# Side-chain mutations in a minibinder against ribosomal protein uL5

The target is uL5, a protein of the large ribosomal subunit, from Dictyoglomus turgidum. Its site spans several strands, the start of a helix and neighboring loops, where exposed hydrophobic side chains lie beside a cluster of arginines and lysines.

Target sequence: MEVLREKYIKEVVPAMMRKFGYKNPMAVPKIEKIVVNIGVSEAVQNPGAIEAAARDLAIITGQKPIVRKARKSIANFHLRKGMPIGLKVTLRGERMYAFLYKLINLALPRVRDFSGVSPNSFDGRGNYSLGLKEQLVFPEIEYDKIDRIRGMDITIVTTAKTDEEAKELLALLGMPFKK

Starting minibinder, 69 residues: EKENYEEILKDFDEEDLQTLFNFVYQLIMENPELFKDLRKQMRERGYYKMSLEEKKAFLIEVMKAYEKQ

The two are predicted to dock like this:
Amino acid sequence: MEVLREKYIKEVVPAMMRKFGYKNPMAVPKIEKIVVNIGVSEAVQNPGAIEAAARDLAIITGQKPIVRKARKSIANFHLRKGMPIGLKVTLRGERMYAFLYKLINLALPRVRDFSGVSPNSFDGRGNYSLGLKEQLVFPEIEYDKIDRIRGMDITIVTTAKTDEEAKELLALLGMPFKK
Amino acid sequence: EKENYEEILKDFDEEDLQTLFNFVYQLIMENPELFKDLRKQMRERGYYKMSLEEKKAFLIEVMKAYEKQ
């Protein structure tokens, strides 16, 4: 069992029940999934960039990403419909908790000038969004072996009904919110 | 002829908007001189702070900026 999954069951659930007054543990909010997205702007000129980015994301998450394609041709961006332009991975269960642990404890401390994540990046429905500028913050990624520095968009989807509940859930799991 | 950028994005679901946003965001970050004002605004707002509607508005703004070139 992953460290954060065990922490959720043994520590977070009781603490959430004390704070919000849930009548049973099954009512306590949980993390449903984590979705990671990467945009690959150079794919217009270099189709191999998709494969390189996919390799990096698979190393980081332990799961093969899905290639996302352009919905429409958009001349402004030199896009043709069906062109591969991004990558997505959806993490659930044990892999989700393993990724969350790595994000909180290994990646975020390596962000340049890190002073905490924003407490205001909730969507009003208990979901949290976080952007990373460089995949290099993850320890599995070696500078000499990547083709390019790429950022990613990380969305933590929870079953919480309010942002207050979602924030406390993530804080108890160790999310380093900025004051 | 006048571009209708809202019509271009009309049929995009949340995943398609997210996919396009991530591509465009990376494109802007790789071309720092082309979108100096947009890059500054993005640093101040934070890439990770944008709602889906804000991402859509951002995409429209970028498409308009490309048109002026």

All structures and binding outcomes here are computational predictions, with no experimental measurement behind them. Each candidate is built from and compared with the template, the best design so far, which is initially the starting minibinder. Mutations always refer to the binder.

## 1. Q26M

Binder Q26, in helix 2, rests against target S41. Methionine here is predicted to be neutral, and the template is unchanged. M26 touches target G39 as well as S41, but the added nonpolar contact apparently brings little benefit.

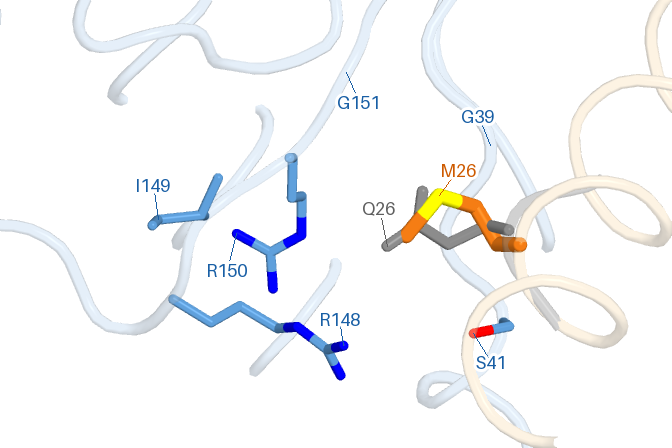
Q26M near target G39, S41 and R148, with the old side chain gray, the new one orange and target residues blue. The close-ups each come from a single predicted structure, whose polar contacts are dashed; a bond that most other predictions lack is treated as absent in the text.

## 2. V24R

Binder V24, in helix 2, contacts target F77. The mutation is predicted to be neutral and is not kept. Arginine still meets the ring, but the pose shifts: binder E3 reaches target I74 and A75, while binder D11 loses its salt bridge to target K72. Such gains and losses may cancel.

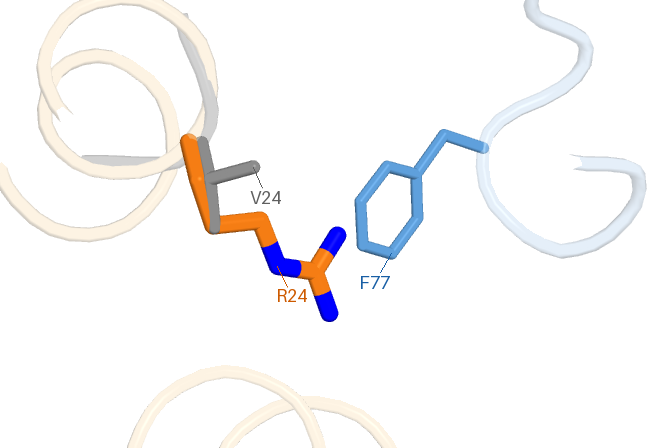
V24R beside target F77.

## 3. E7D

In helix 1, binder E7 only grazes target K72. Shortening it to aspartate is predicted to be neutral, so the template stands. D7 keeps both the charge and the marginal contact, which probably explains the indifference.

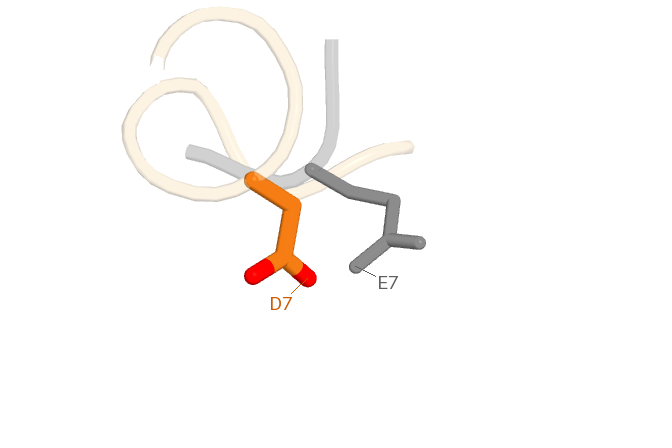
E7D, with no target residue near enough to be drawn.

## 4. K49H

Binder K49 lies in a loop, just within reach of target S118 and S121. The prediction for histidine is neutral, and lysine stays. H49 leans on S118 and hydrogen-bonds to S121, but a bond between exposed polar groups may do little more than replace bonds to water.

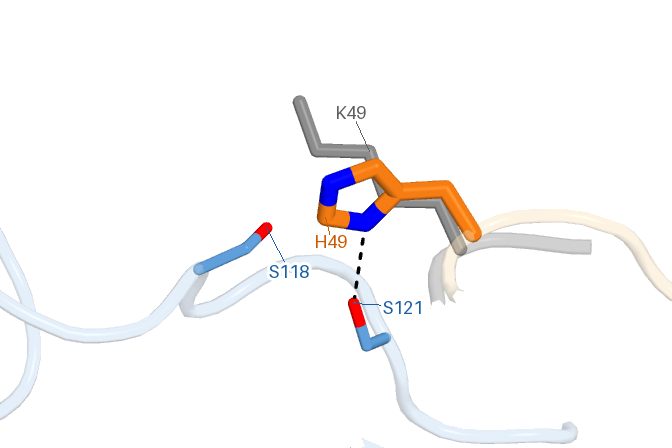
K49H with target S118 and S121.

## 5. I8F

Binder I8, in helix 1, touches target I74 and hydrogen-bonds through its backbone to target K72. This candidate is predicted to be neutral and is set aside. Phenylalanine preserves both interactions and also lies against K72, suggesting that there is room for a larger hydrophobe but no need for one.

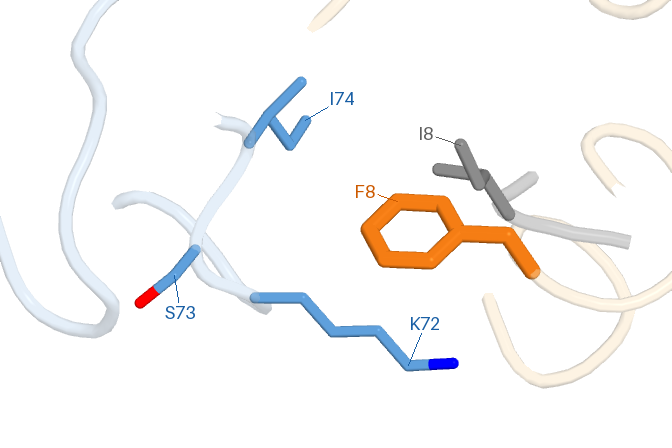
I8F alongside target K72, S73 and I74.

## 6. Q18L

From helix 2, binder Q18 contacts target N37 and hydrogen-bonds to target D153. Leucine is predicted to be neutral and is not adopted. Its side chain cannot form the bond and only brushes D153, so the glutamine's contacts seem dispensable.

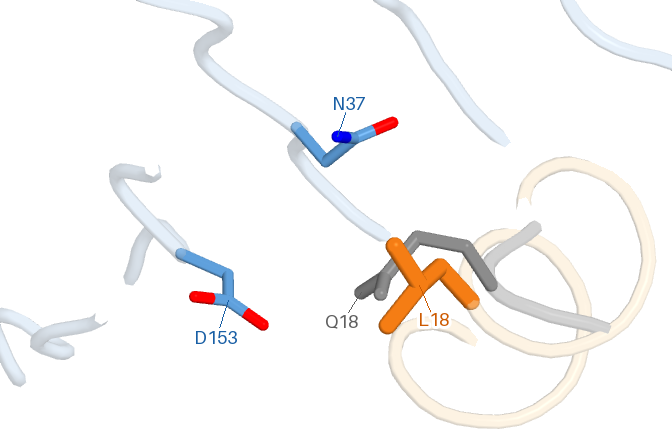
Q18L near target N37 and D153.

## 7. D16E, Q26N and Y48T

In helix 2, binder D16 forms salt bridges with target R68 and R71, and binder Q26 meets target S41. Binder loop residue Y48 covers target L130 and G131. Together the mutations are predicted to be deleterious, and none is kept.

E16 retains only the R71 bridge, and binder T19 loses its hydrogen bond to target R68. N26 bonds to the backbone of target G39, while T48 keeps the tyrosine's contacts and adds a bond from its backbone to target S121. Poorer engagement of R68 is a plausible cost, although no mutation is isolated.

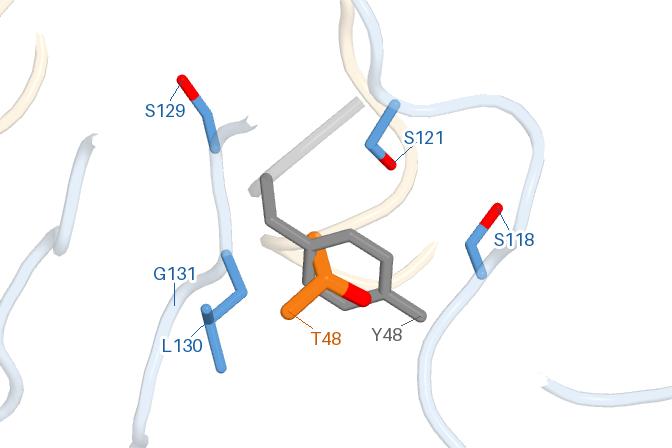
Y48T among target S121, L130 and G131.

## 8. I8R, E15K and Y48L

Binder I8 meets target K72 and I74, and binder Y48 meets target L130 and G131. Binder E15, in helix 2, pairs with target R68 and K88. The combination is predicted to be deleterious and is discarded.

R8 merely skims the target loop from K72 to N76, and L48 moves to target D123, N127, S129 and T155. K15 gives up the salt bridges and puts a positive charge near K88. This reversal is a likely liability, though the lost hydrophobic contact at position 8 may also matter.

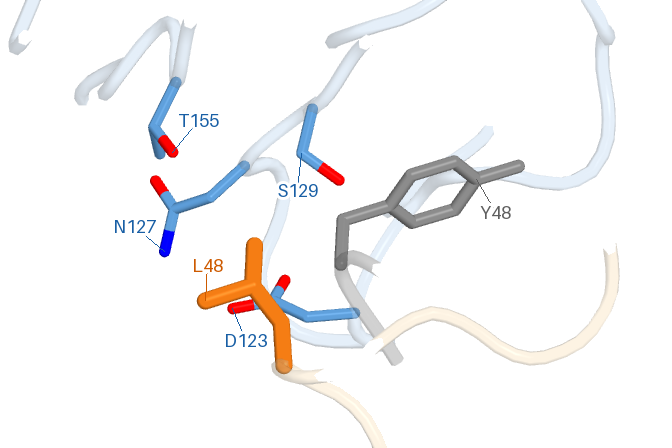
Y48L with target D123, N127, S129 and T155, the old binder superimposed on the new pose.

## 9. D11Q, F23L and V62T

Binder loop residue D11 forms a salt bridge with target K72 and a backbone hydrogen bond to target R71. Binder F23, in helix 2, nestles among target V40, S41, V44, L79 and I85, while binder V62, in helix 4, touches target F77. The predicted effect is deleterious, leaving the template in place.

Q11 keeps the backbone bond without the salt bridge, L23 gains target G39 but no longer reaches V44, and T62 has no persistent partner. Reduced hydrophobic coverage and the lost charge pair could each contribute.

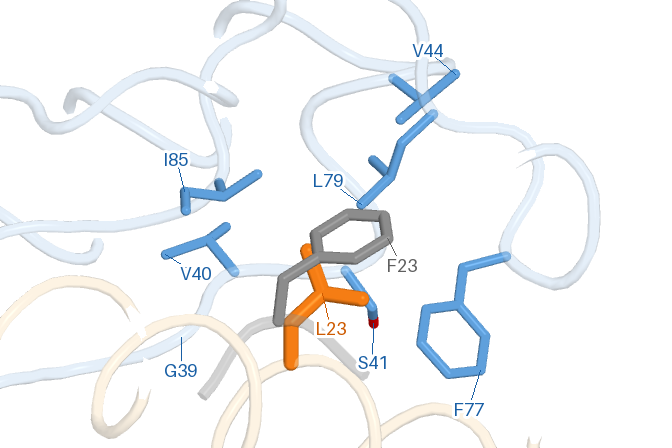
F23L amid target V40, S41, V44, L79 and I85.

## 10. E30R

Binder E30, in helix 2, hydrogen-bonds to target S41 and pairs with target R148, but also sits near the acidic target E42. Reversing its charge is predicted to be neutral, and glutamate remains. R30 keeps the S41 bond and pairs with E42 while approaching R148, apparently exchanging one attraction and repulsion for another.

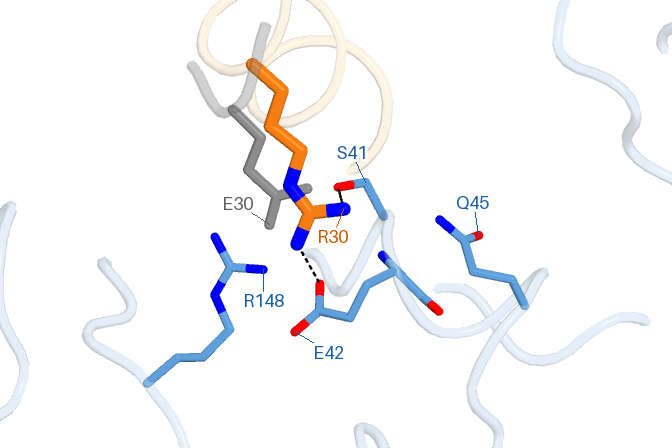
E30R near target S41, E42, Q45 and R148.

## 11. D16E, K49F and K55R

Binder D16 bridges target R68 and R71, binder K49 grazes target S118 and S121, and binder K55, in helix 4, pairs with target D153. The set is predicted to be neutral and is not carried forward.

E16 again bridges only R71, F49 rests on S121, and R55 loses the D153 pairing. These lost salt bridges seem tolerable here, which makes D16E alone a less convincing explanation for candidate 7.

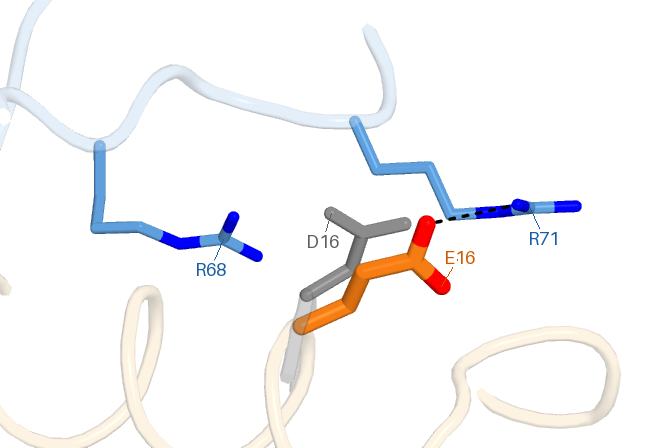
D16E facing target R68 and R71.

## 12. Y48D

The ring of binder Y48 lies over target L130 and G131. Aspartate in its place is predicted to be neutral, and the template stays. D48 retains only the G131 contact, implying that an aromatic side chain is not essential here.

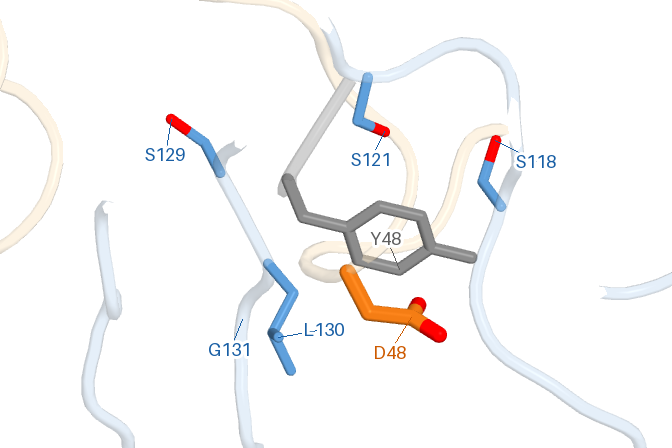
Y48D near target S129, L130 and G131.

## 13. F23W, E30V and Y48L

Binder F23 occupies the patch around target V40, V44, L79 and I85. Binder E30 engages target S41 and R148, and binder Y48 touches target L130 and G131. This candidate is predicted to be neutral and is not retained.

W23 hydrogen-bonds to the V40 backbone and reaches target F77, but leaves V44. V30 makes only glancing contacts, while L48 preserves those of tyrosine. The patch appears to accommodate a larger ring, although opposing effects could be hidden.

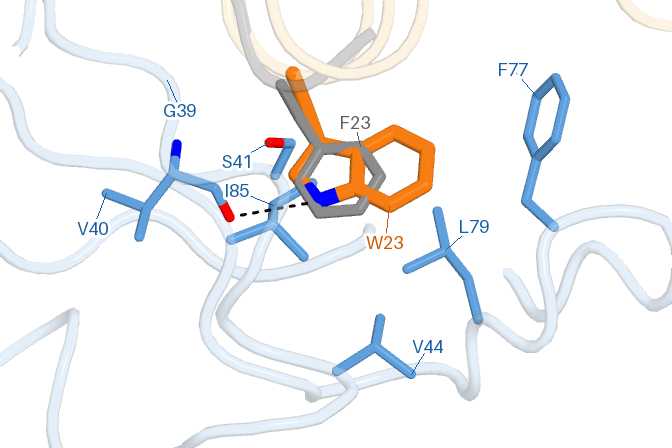
F23W among target V40, V44, F77, L79 and I85.

## 14. Q26S

Binder Q26 lies against target S41 without a hydrogen bond. Serine is predicted to be beneficial, and this candidate becomes the template.

S26 sits against target G39 and S41, hydrogen-bonds to the backbone of both, and also bonds to S41 through its own backbone. A small hydroxyl side chain probably fits this exposed main chain better than the longer glutamine or methionine. The predicted gain comes despite losses that include the bond from binder E30 to S41 and the salt bridge from binder K55 to target D153.

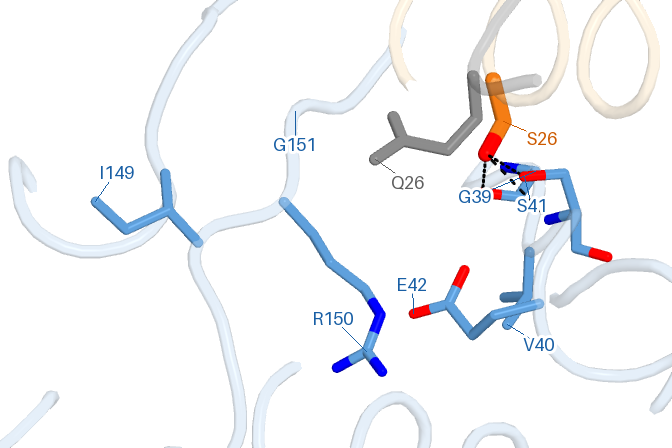
Q26S beside target G39, V40, S41 and E42.

## 15. E3F, F23W and S26N

Binder E3, in the N-terminal loop, brushes target A75 and N76. Binder F23 fills the hydrophobic patch, now including target F77, and binder S26 bonds to target G39 and S41. The mutations are jointly predicted to be deleterious and are dropped.

F3 finds no stable contact. W23 bonds to the backbone of target V40 and S41 but loses target V44, and N26 holds G39 while releasing S41. Since tryptophan was tolerated in candidate 13, losing serine is a reasonable suspect, though the effects cannot be separated.

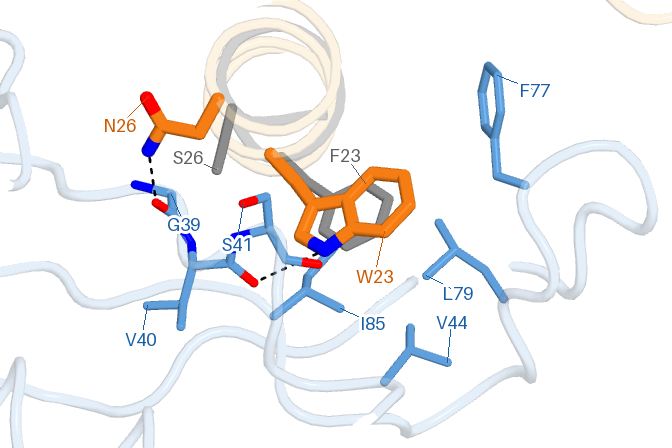
F23W and S26N with target G39, V40, S41, V44 and F77.

## 16. F35H

Binder F35, in helix 3, makes no lasting contact with the target. Histidine is predicted to be strongly beneficial and joins S26 in the template.

H35 has no consistent target partner either. Elsewhere, binder E3 settles against target I74 and A75 and bonds to the A75 backbone, while binder I8, L20 and Y48 each lose an interaction. An indirect effect on the binder's fold or placement is possible, but the contacts do not explain so large a gain.

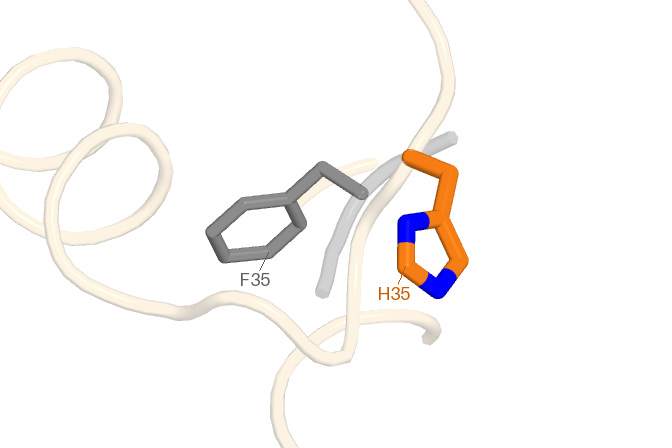
F35H with the old binder superimposed on the new pose and no target residue near enough to be drawn.

## 17. E1M, V24I and L27E

Binder E1, at the N-terminus, has no regular target contact. In helix 2, binder V24 now only grazes target F77, and binder L27 touches target S41 and F77. The combination is predicted to be beneficial, and all three mutations enter the template.

I24 makes fuller contact with F77, E27 keeps the leucine's partners, and M1 stays unengaged. Binder F23 also regains F77, and binder N22 bonds to target D153, although binder K49 loses a salt bridge to target D163. Better enclosure of F77 may underlie the gain, but no single mutation can be credited.

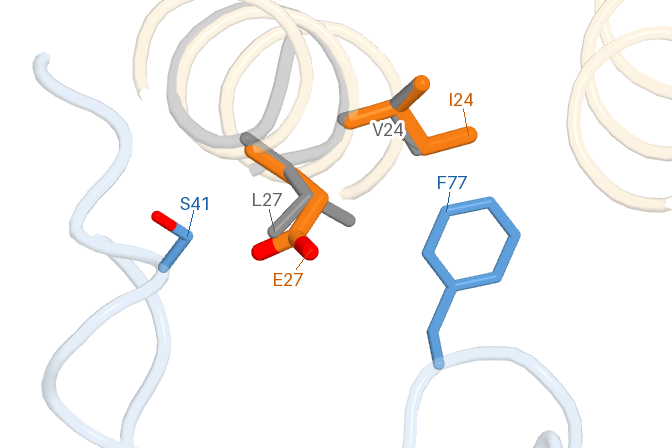
L27E and V24I next to target S41 and F77.

## 18. I24V, S26Q and E54Q

Binder I24 contacts target F77, and binder S26 touches target G39 and bonds to target S41. Binder E54, in helix 4, lacks a stable target partner. This candidate is predicted to be strongly deleterious, so the template is retained.

V24 and Q26 still touch the same residues, but the hydrogen bonds to S41 disappear, and binder E3 lets go of target I74 and A75. Q54 remains unengaged. The result fits a preference for serine at position 26, though the other mutations may share responsibility.

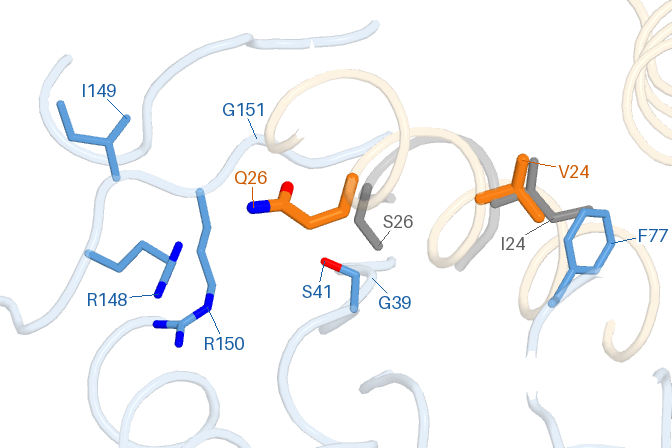
S26Q and I24V with target G39, S41, F77 and R148.

## The final design and what the target favors

The best design is candidate 17, carrying E1M, V24I, Q26S, L27E and F35H. It is predicted to be far better than the starting minibinder, and its interface is modelled with confidence.

Final sequence: MKENYEEILKDFDEEDLQTLFNFIYSEIMENPELHKDLRKQMRERGYYKMSLEEKKAFLIEVMKAYEKQ

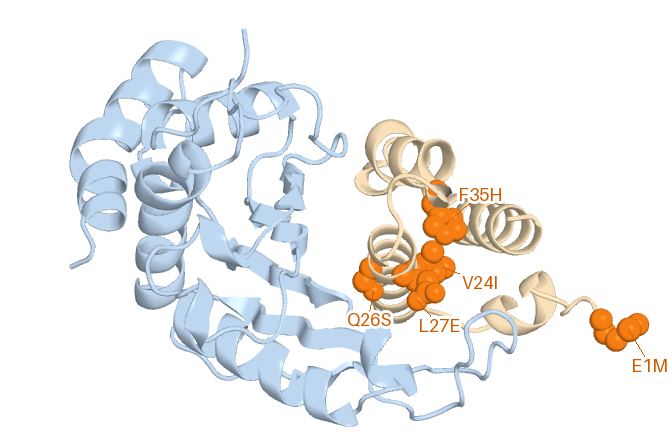
The whole final complex, with the target pale blue, the binder pale orange and side chains that differ from the start as orange spheres.

The predictions favor a hydrophobic center on binder helix 2. Aromatic F23 covers target V40, V44, F77, L79 and I85, while binder I24, M63 and Y66 surround F77, and binder I8 and L20 meet target I74. Beside this center, acidic binder residues E15 and D16 complement target R68, R71 and K88, assisted by the hydroxyl of binder T19.

The clearest direct preference is for a small hydrogen-bonding serine at binder position 26, against target G39 and S41. Histidine is strongly favored over phenylalanine at position 35, outside the interface, for reasons that remain unclear. Positions 7, 18, 30, 48 and 49 tolerate the single mutations tried.

The predictions argue against replacing binder S26 with a longer amide. They also disfavor combinations that put positive charges at binder positions 8 and 15, or that shrink F23 while removing the charge of D11 and making V62 polar. These cautions rest largely on grouped mutations, whose individual costs are uncertain.